An aspartate on a helix is the centerpiece of this site, and four side chains of the starting nanobody gathered around it. It belongs to the target, a DUF448 domain-containing protein from Corynebacterium.

Target sequence: MRTCIATRQVLPEKVLLRCVASHRPDGTVVILPDPRRRSPGRGAWISPTVDAWETAVSRRAFSRALRVPADADPGPVRDYIGHIGRDHPRQAERTEH

Starting nanobody: EVQLVESGGGLVQPGGSLRLSCAASGRTDDIYLMGWFRQAPGKGRELVASIFHFGDITYYPDSVEGRFTISRDNAKRMVYLQMNSLRAEDTAVYYCAAKAYGRYRDGYDYWGQGTQVTVSS

Computed backbone of the complex, before any changes:
Amino acid sequence: MRTCIATRQVLPEKVLLRCVASHRPDGTVVILPDPRRRSPGRGAWISPTVDAWETAVSRRAFSRALRVPADADPGPVRDYIGHIGRDHPRQAERTEH
Amino acid sequence: EVQLVESGGGLVQPGGSLRLSCAASGRTDDIYLMGWFRQAPGKGRELVASIFHFGDITYYPDSVEGRFTISRDNAKRMVYLQMNSLRAEDTAVYYCAAKAYGRYRDGYDYWGQGTQVTVSS
């Protein structure tokens, strides 16, 4: 069980998207989706919807949960959510074969 | 500041294969998402494959799932679209597109000029 940073609802991990911070060489911080949950470090958990993403951005919930600057870029998370929300039930992640 | 150039289009019979290439140049360090789109005459632009540079996460719509494969070669700044089992409805102009960090907007930031794919007997 994890708390969604946007809605504050406690939900099973399987219905939430884990996100992590990534520090780029130029000193900027980006927020990346971690659907396979393999990235080390602090995670933020969010319902995988555009509405939840917009709420998290407006409330600065990513920066608070991940303890990163408020100007950290959450765009990659939105793009990932958009892919899985385009009526494609299969994962948008690489599959092992 | 980023230029994308597609190649590999052409005429192919139904059931055939083509491999499209997209060469990226310029300031590519900030690119995290590459996609292939297609547009048939009189229709809107449709995403047919995308790849995130973090973790090589890919996406395909149902119309091409199992037939198209996107891949990247970071050292060569190339993205490829392998198209197998081609059908007449795959006929379109195919565009490479890229998205950079630092934007909170829908859509892709950079676009190539397109390459024609025609599937016909």

That aspartate is D79, with both chains numbered sequentially rather than by an antibody scheme. Every structure and outcome here was computed, not measured. Each mutant was built on the baseline, the best design up to that point.

## Mutant 1: K99->Y + G102->K

Applied to the starting design, K99->Y + G102->K strongly disfavored predicted binding. In CDR3, K99 had formed a salt bridge with target D79, and G102 a backbone hydrogen bond to target D73. The mutant had no reliable pose. Losing the charge pair is a plausible cause, but so is crowding where glycine had been.

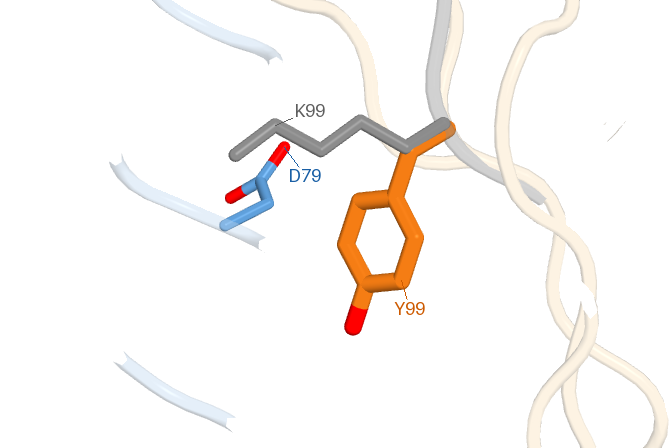
K99->Y beside target D79, overlaid on the earlier pose, with the old side chain gray, the new one orange and the target blue. Throughout, dashed lines are the polar contacts of just the one model drawn; the text counts only contacts that most of the models share.

## Mutant 2: D30->E + L33->Y

With D30->E + L33->Y in CDR1, predicted affinity decreased. D30 had made a salt bridge with target R24, which the longer glutamate hardly reached. Y33 traded leucine's packing on target D79 for packing and a hydrogen bond with H83. The binder shifted, and new hydrogen bonds elsewhere evidently did not compensate.

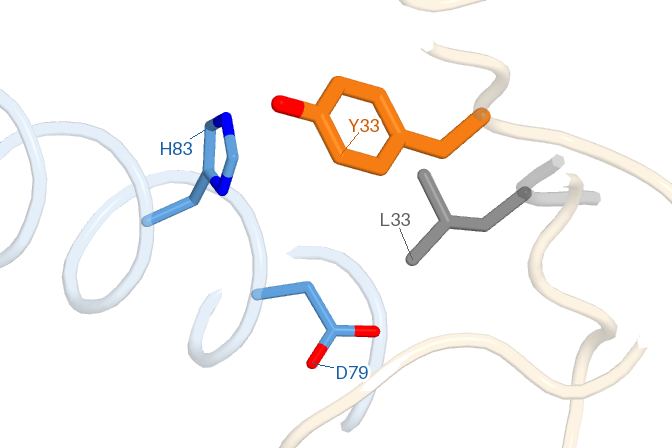
L33->Y with target D79 and H83.

## Mutant 3: Y104->W

My read on Y104->W from the model: probably no real difference. This CDR3 tyrosine had rested against target D73. Tryptophan kept that contact, added a hydrogen bond to it and reached P74 in a shifted pose, yet the extra contacts brought no clear benefit.

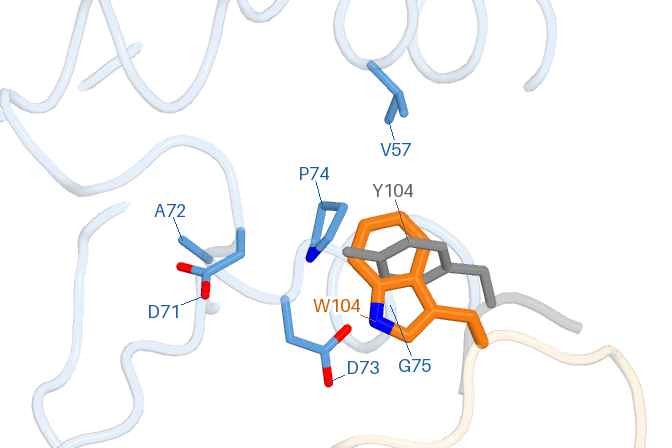
Y104->W near target D73, P74 and G75.

## Mutant 4: F52->W

What F52->W did, basically, was reduce predicted binding. F52 in CDR2 had lain across target D79, Y80 and H83. Tryptophan lost H83, and as the binder moved, its F54 came off target P76. The larger ring probably fitted this stretch of helix less well.

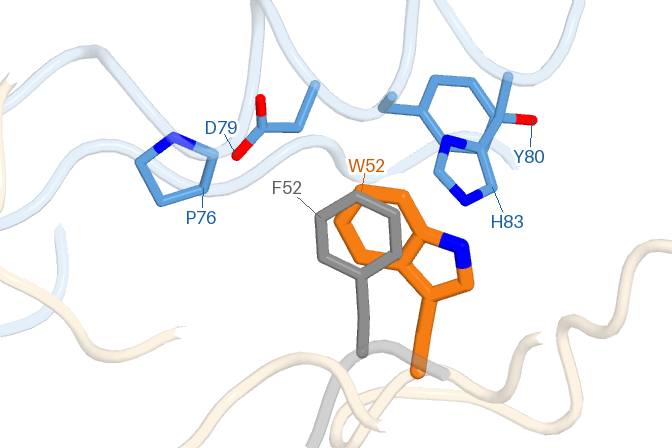
F52->W against target P76, D79, Y80 and H83.

## Mutant 5: Y101->L

Applied to the baseline, Y101->L disfavored binding in the model. The CDR3 tyrosine had spanned target R24, V30 and P76. Leucine held the first two but missed P76, and the pose shifted. Being hydrophobic was apparently not enough without the ring's reach.

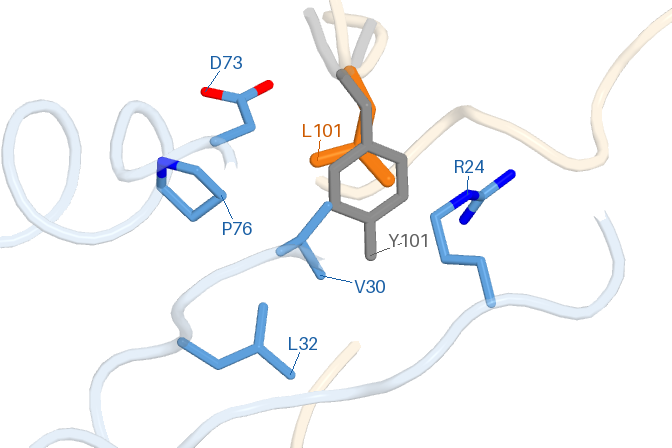
Y101->L among target R24, V30 and P76.

## Mutant 6: F54->Y

The F54->Y mutant fell below the baseline in predicted affinity. In CDR2, F54 had nestled against target L32, P33 and P76, while tyrosine kept only L32 in an altered pose. This nonpolar patch likely has little to offer a hydroxyl group.

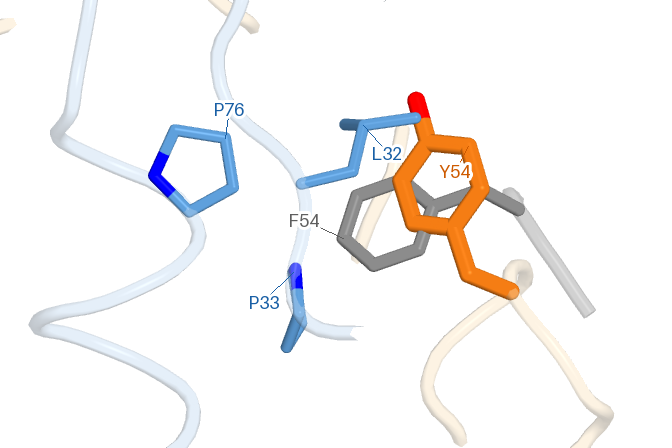
F54->Y with target L32, P33 and P76.

## Mutant 7: G107->R

For G107->R, the model suggested a probable gain in affinity. The CDR3 glycine had no stable target contact, whereas arginine packed against target Q91. The binder repositioned: its F37 also met Q91, its Y59 hydrogen-bonded to H88, and its Y104 reached W53, though its D106 lost a salt bridge with R78. The gain may reflect that rearrangement more than the charge. This mutant became the baseline.

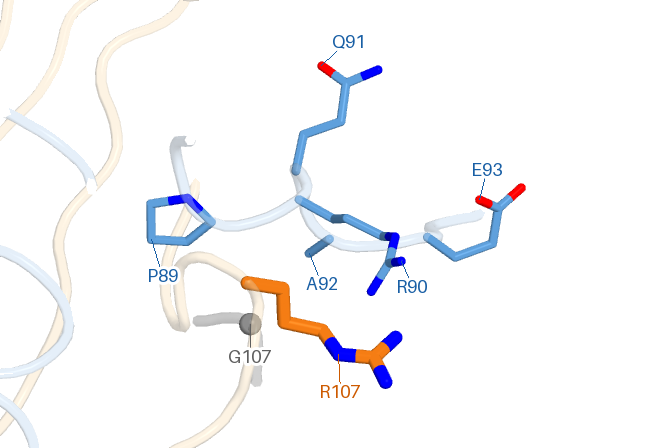
G107->R near target R90, Q91 and A92.

## Mutant 8: D30->Y + Y59->Q

The effect of D30->Y + Y59->Q was to reduce predicted binding. Y30 gave up the salt bridge with target R24 for a hydrogen bond to D26. In CDR2, Q59 bonded to the backbone of target Y80 but lost tyrosine's contacts with H83 and H88. Binder S50 and F52 also let go of H83, and either change could be responsible.

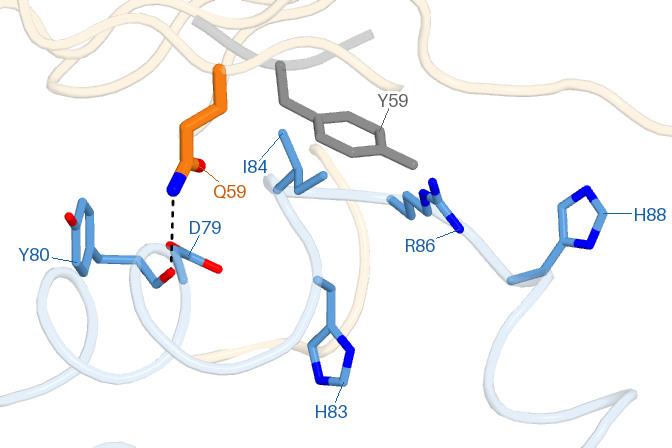
Y59->Q near target Y80, H83 and H88.

## Mutant 9: Y104->W + R107->E

Applied to the baseline, Y104->W + R107->E favored predicted binding. Y104 had been touching target W53, G75 and R78. Tryptophan left W53, kept the other two, and both packed on and hydrogen-bonded to D79, something its ring NH allows. E107 made no lasting contact, so arginine's hold on target Q91 was gone.

It is tempting to credit the tryptophan, but it had been neutral in the starting design, and the two changes were not separated here. Both were carried forward.

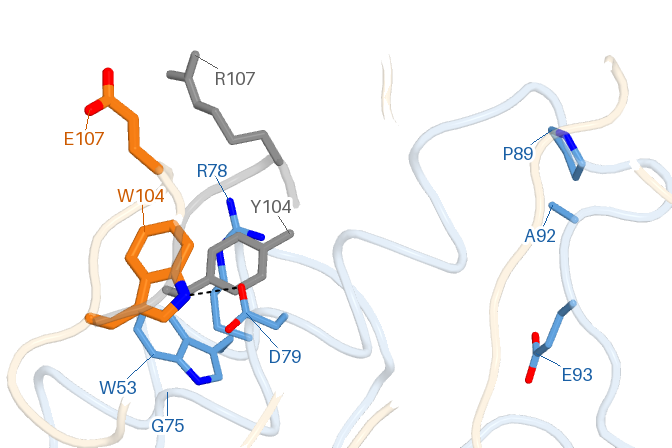
Y104->W + R107->E with target residues including G75, R78 and D79.

## Mutant 10: F52->Y + I57->M

With F52->Y + I57->M, predicted affinity dropped sharply. F52 had covered target D79, Y80 and H83, while its CDR2 neighbor I57 touched P35 and Y80. No convincing pose emerged, so it is unclear whether the added hydroxyl, the flexible methionine or both were at fault.

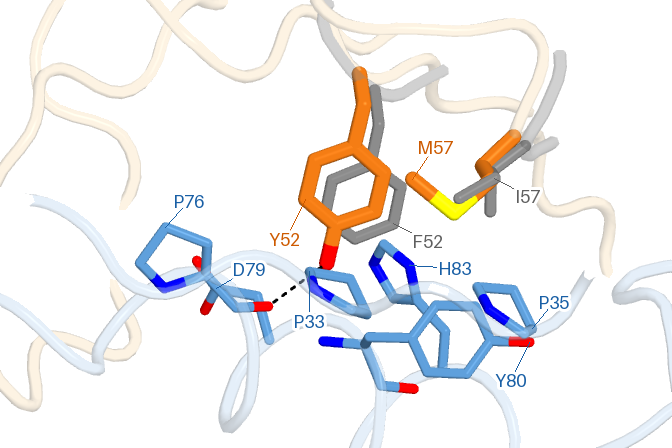
F52->Y + I57->M near target P35, D79, Y80 and H83.

## Mutant 11: D30->S + W104->Y

My read on D30->S + W104->Y: probably a large loss in modeled affinity. Short, uncharged serine only grazed target R24, ending that salt bridge. Tyrosine at 104 settled against target W53, abandoning G75, R78 and D79. Binder D106 regained its salt bridge with R78, which apparently could not offset the two losses.

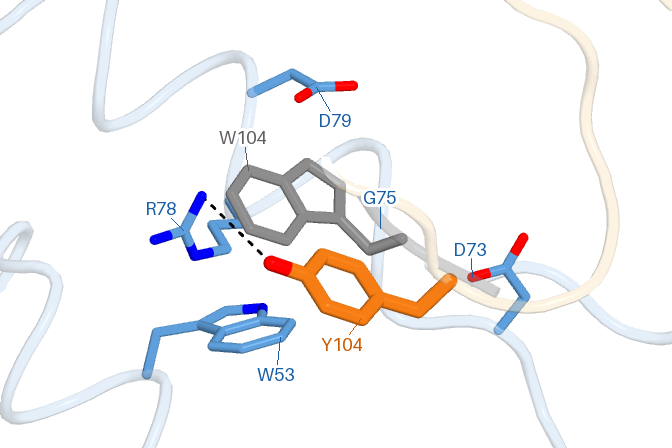
W104->Y with target W53, G75, R78 and D79.

## Mutant 12: Y32->N + I57->Y

What Y32->N + I57->Y did was cut predicted binding severely. In CDR1, Y32 had packed against target P76 and D79 and hydrogen-bonded to the latter, while I57 sat against P35 and Y80. The model could not place this mutant confidently. One change removed a ring and the other added bulk, and either might have spoiled the fit.

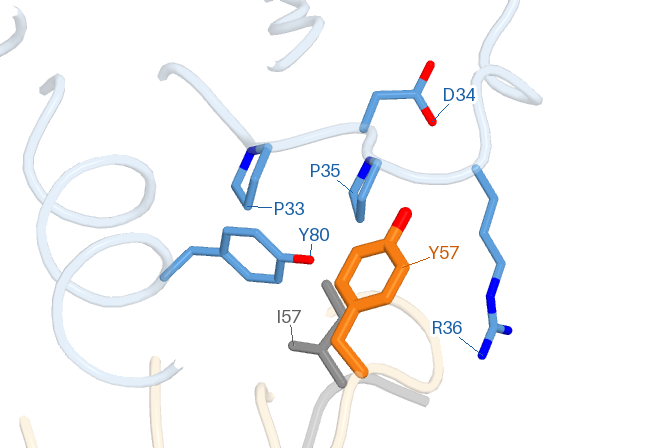
I57->Y near target P35, R36 and Y80.

## Mutant 13: L33->V

On the baseline, L33->V strongly disfavored predicted binding. Leucine had touched target D79 and H83, but valine, one carbon shorter, reliably reached neither. Binder W104 also lost its packing on D79, suggesting that leucine helps organize the side chains around that aspartate.

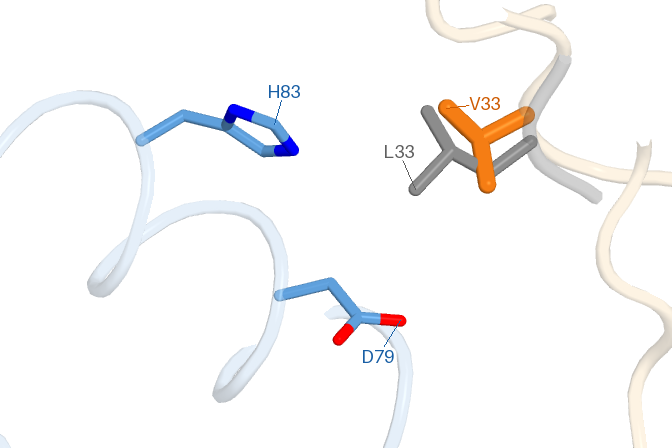
L33->V with target D79 and H83.

## Mutant 14: L33->H + Y101->F

The L33->H + Y101->F mutant had far lower predicted affinity. H33 still touched target H83 and replaced packing on D79 with a hydrogen bond. F101 kept target R24, V30 and P76 and added L32. These local contacts do little to explain the drop, although binder D29 lost its backbone bond to R24 and binder F54 slipped off P76.

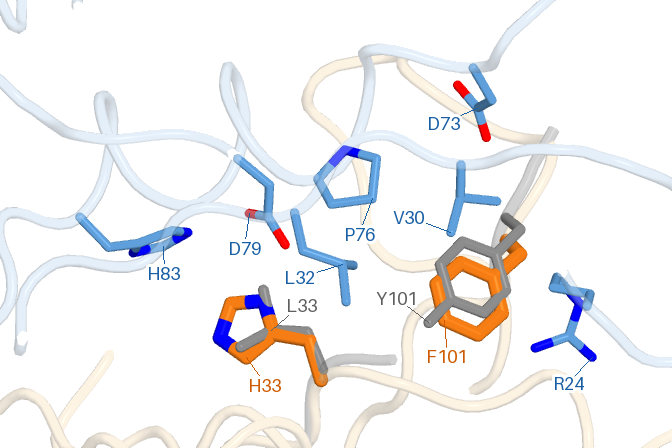
Y101->F + L33->H with target residues including R24, V30, P76, D79 and H83.

## Mutant 15: F52->S + F54->I

For F52->S + F54->I, the prediction pointed to a large loss in affinity. Together the two rings had covered target L32, P33, P76, D79, Y80 and H83. No dependable pose remained, plausibly because the smaller side chains could not cover so much surface.

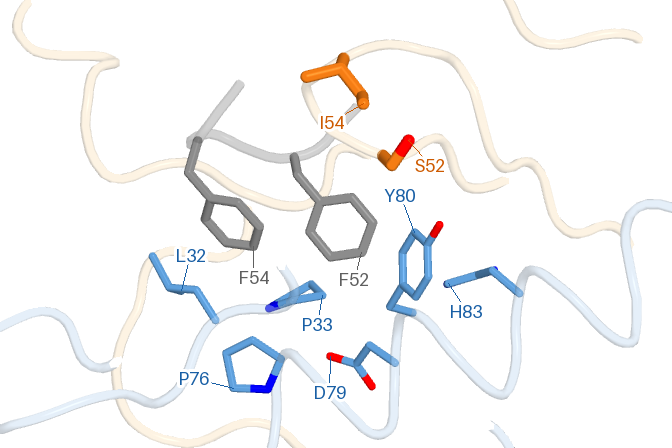
F52->S + F54->I near target L32, P33, P76, D79, Y80 and H83.

## Mutant 16: Y101->E

Y101->E, basically, reduced predicted binding by a lot. Glutamate kept target R24 and V30 and formed a salt bridge with R24, but binder D30 lost its own, so the bridge merely changed hands. Like leucine earlier, glutamate missed target P76, and placing a charge beside V30 may have cost more still.

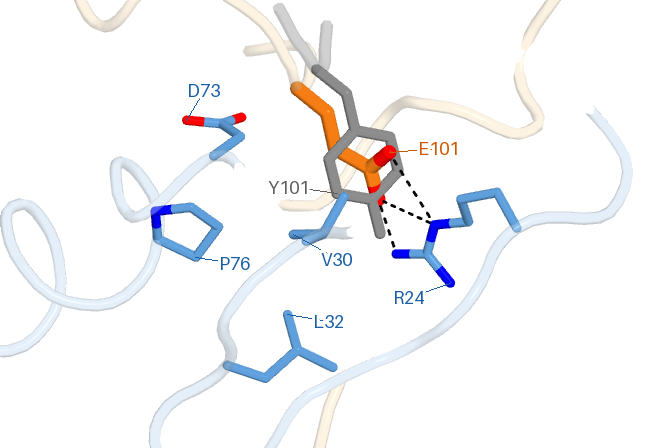
Y101->E among target R24, V30 and P76.

## Mutant 17: Y32->V

Applied to the baseline, Y32->V heavily disfavored predicted binding. The model found no trustworthy pose. Valine can neither supply tyrosine's hydrogen bond to target D79 nor match its broad face against P76 and D79, so one or both roles probably mattered.

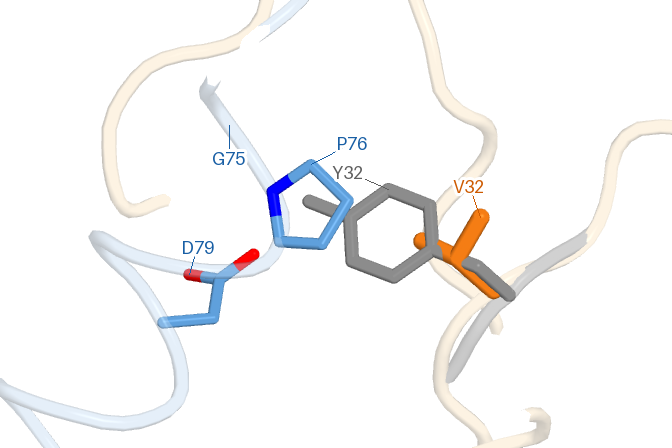
Y32->V near target G75, P76 and D79, overlaid on the earlier pose.

## Mutant 18: D56->Y + Y59->F

With D56->Y + Y59->F in CDR2, predicted affinity increased. D56 had only brushed target R36, whereas Y56 packed against A92 and R94. Y59 had touched target H83 and D87, hydrogen-bonding to the latter. Phenylalanine gave up that bond but kept both contacts and added Y80, I84 and P89.

In the shifted pose, binder T58 and Y60 formed backbone-to-backbone hydrogen bonds with target R90 and H88, much as paired strands do. Dropping the hydroxyl may have let the ring settle into a nonpolar spot, but neither change was tested alone. Both were kept.

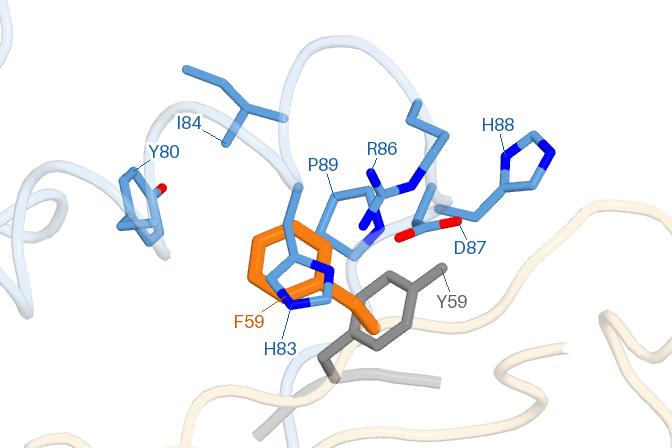
Y59->F among target Y80, H83, I84, D87 and P89.

## What this target wants

The best design overall carried D56->Y + Y59->F + Y104->W + G107->E. It had a confidently modeled interface and was predicted to bind far better than the start.

Final nanobody: EVQLVESGGGLVQPGGSLRLSCAASGRTDDIYLMGWFRQAPGKGRELVASIFHFGYITFYPDSVEGRFTISRDNAKRMVYLQMNSLRAEDTAVYYCAAKAYGRWRDEYDYWGQGTQVTVSS

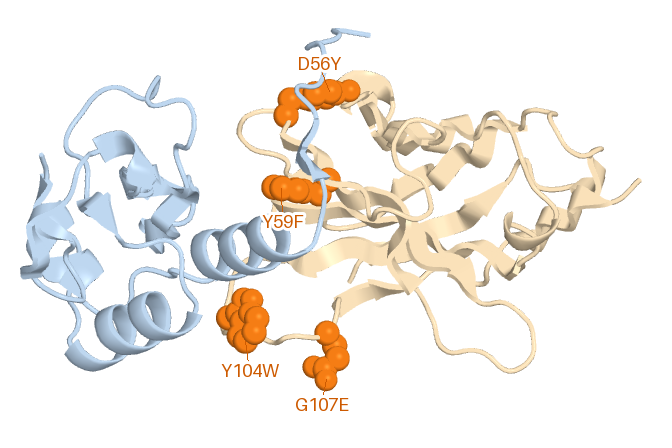
The final complex, with the target pale blue, the binder pale orange and side chains that differ from the start shown as orange spheres.

The predictions favor surrounding target D79 with the binder's Y32, L33, F52, K99 and W104, combining close packing with hydrogen bonds and a salt bridge. Single changes support tyrosine at 32, leucine at 33, phenylalanine at 52 and 54, and a tyrosine at 101 that reaches target P76. Binder D30 opposite target R24, and I57 against P35 and Y80, also look worth keeping, though they were only changed in pairs, as was K99.

The predicted gains came at the margins of that core, most visibly when aromatic rings at binder positions 56 and 59 accompanied backbone pairing with target H88 and R90. Position 107 needed no direct contact in the end. The models argue against shortening core side chains, enlarging F52, adding a hydroxyl to F54, or trading the ring at 101 for a salt bridge.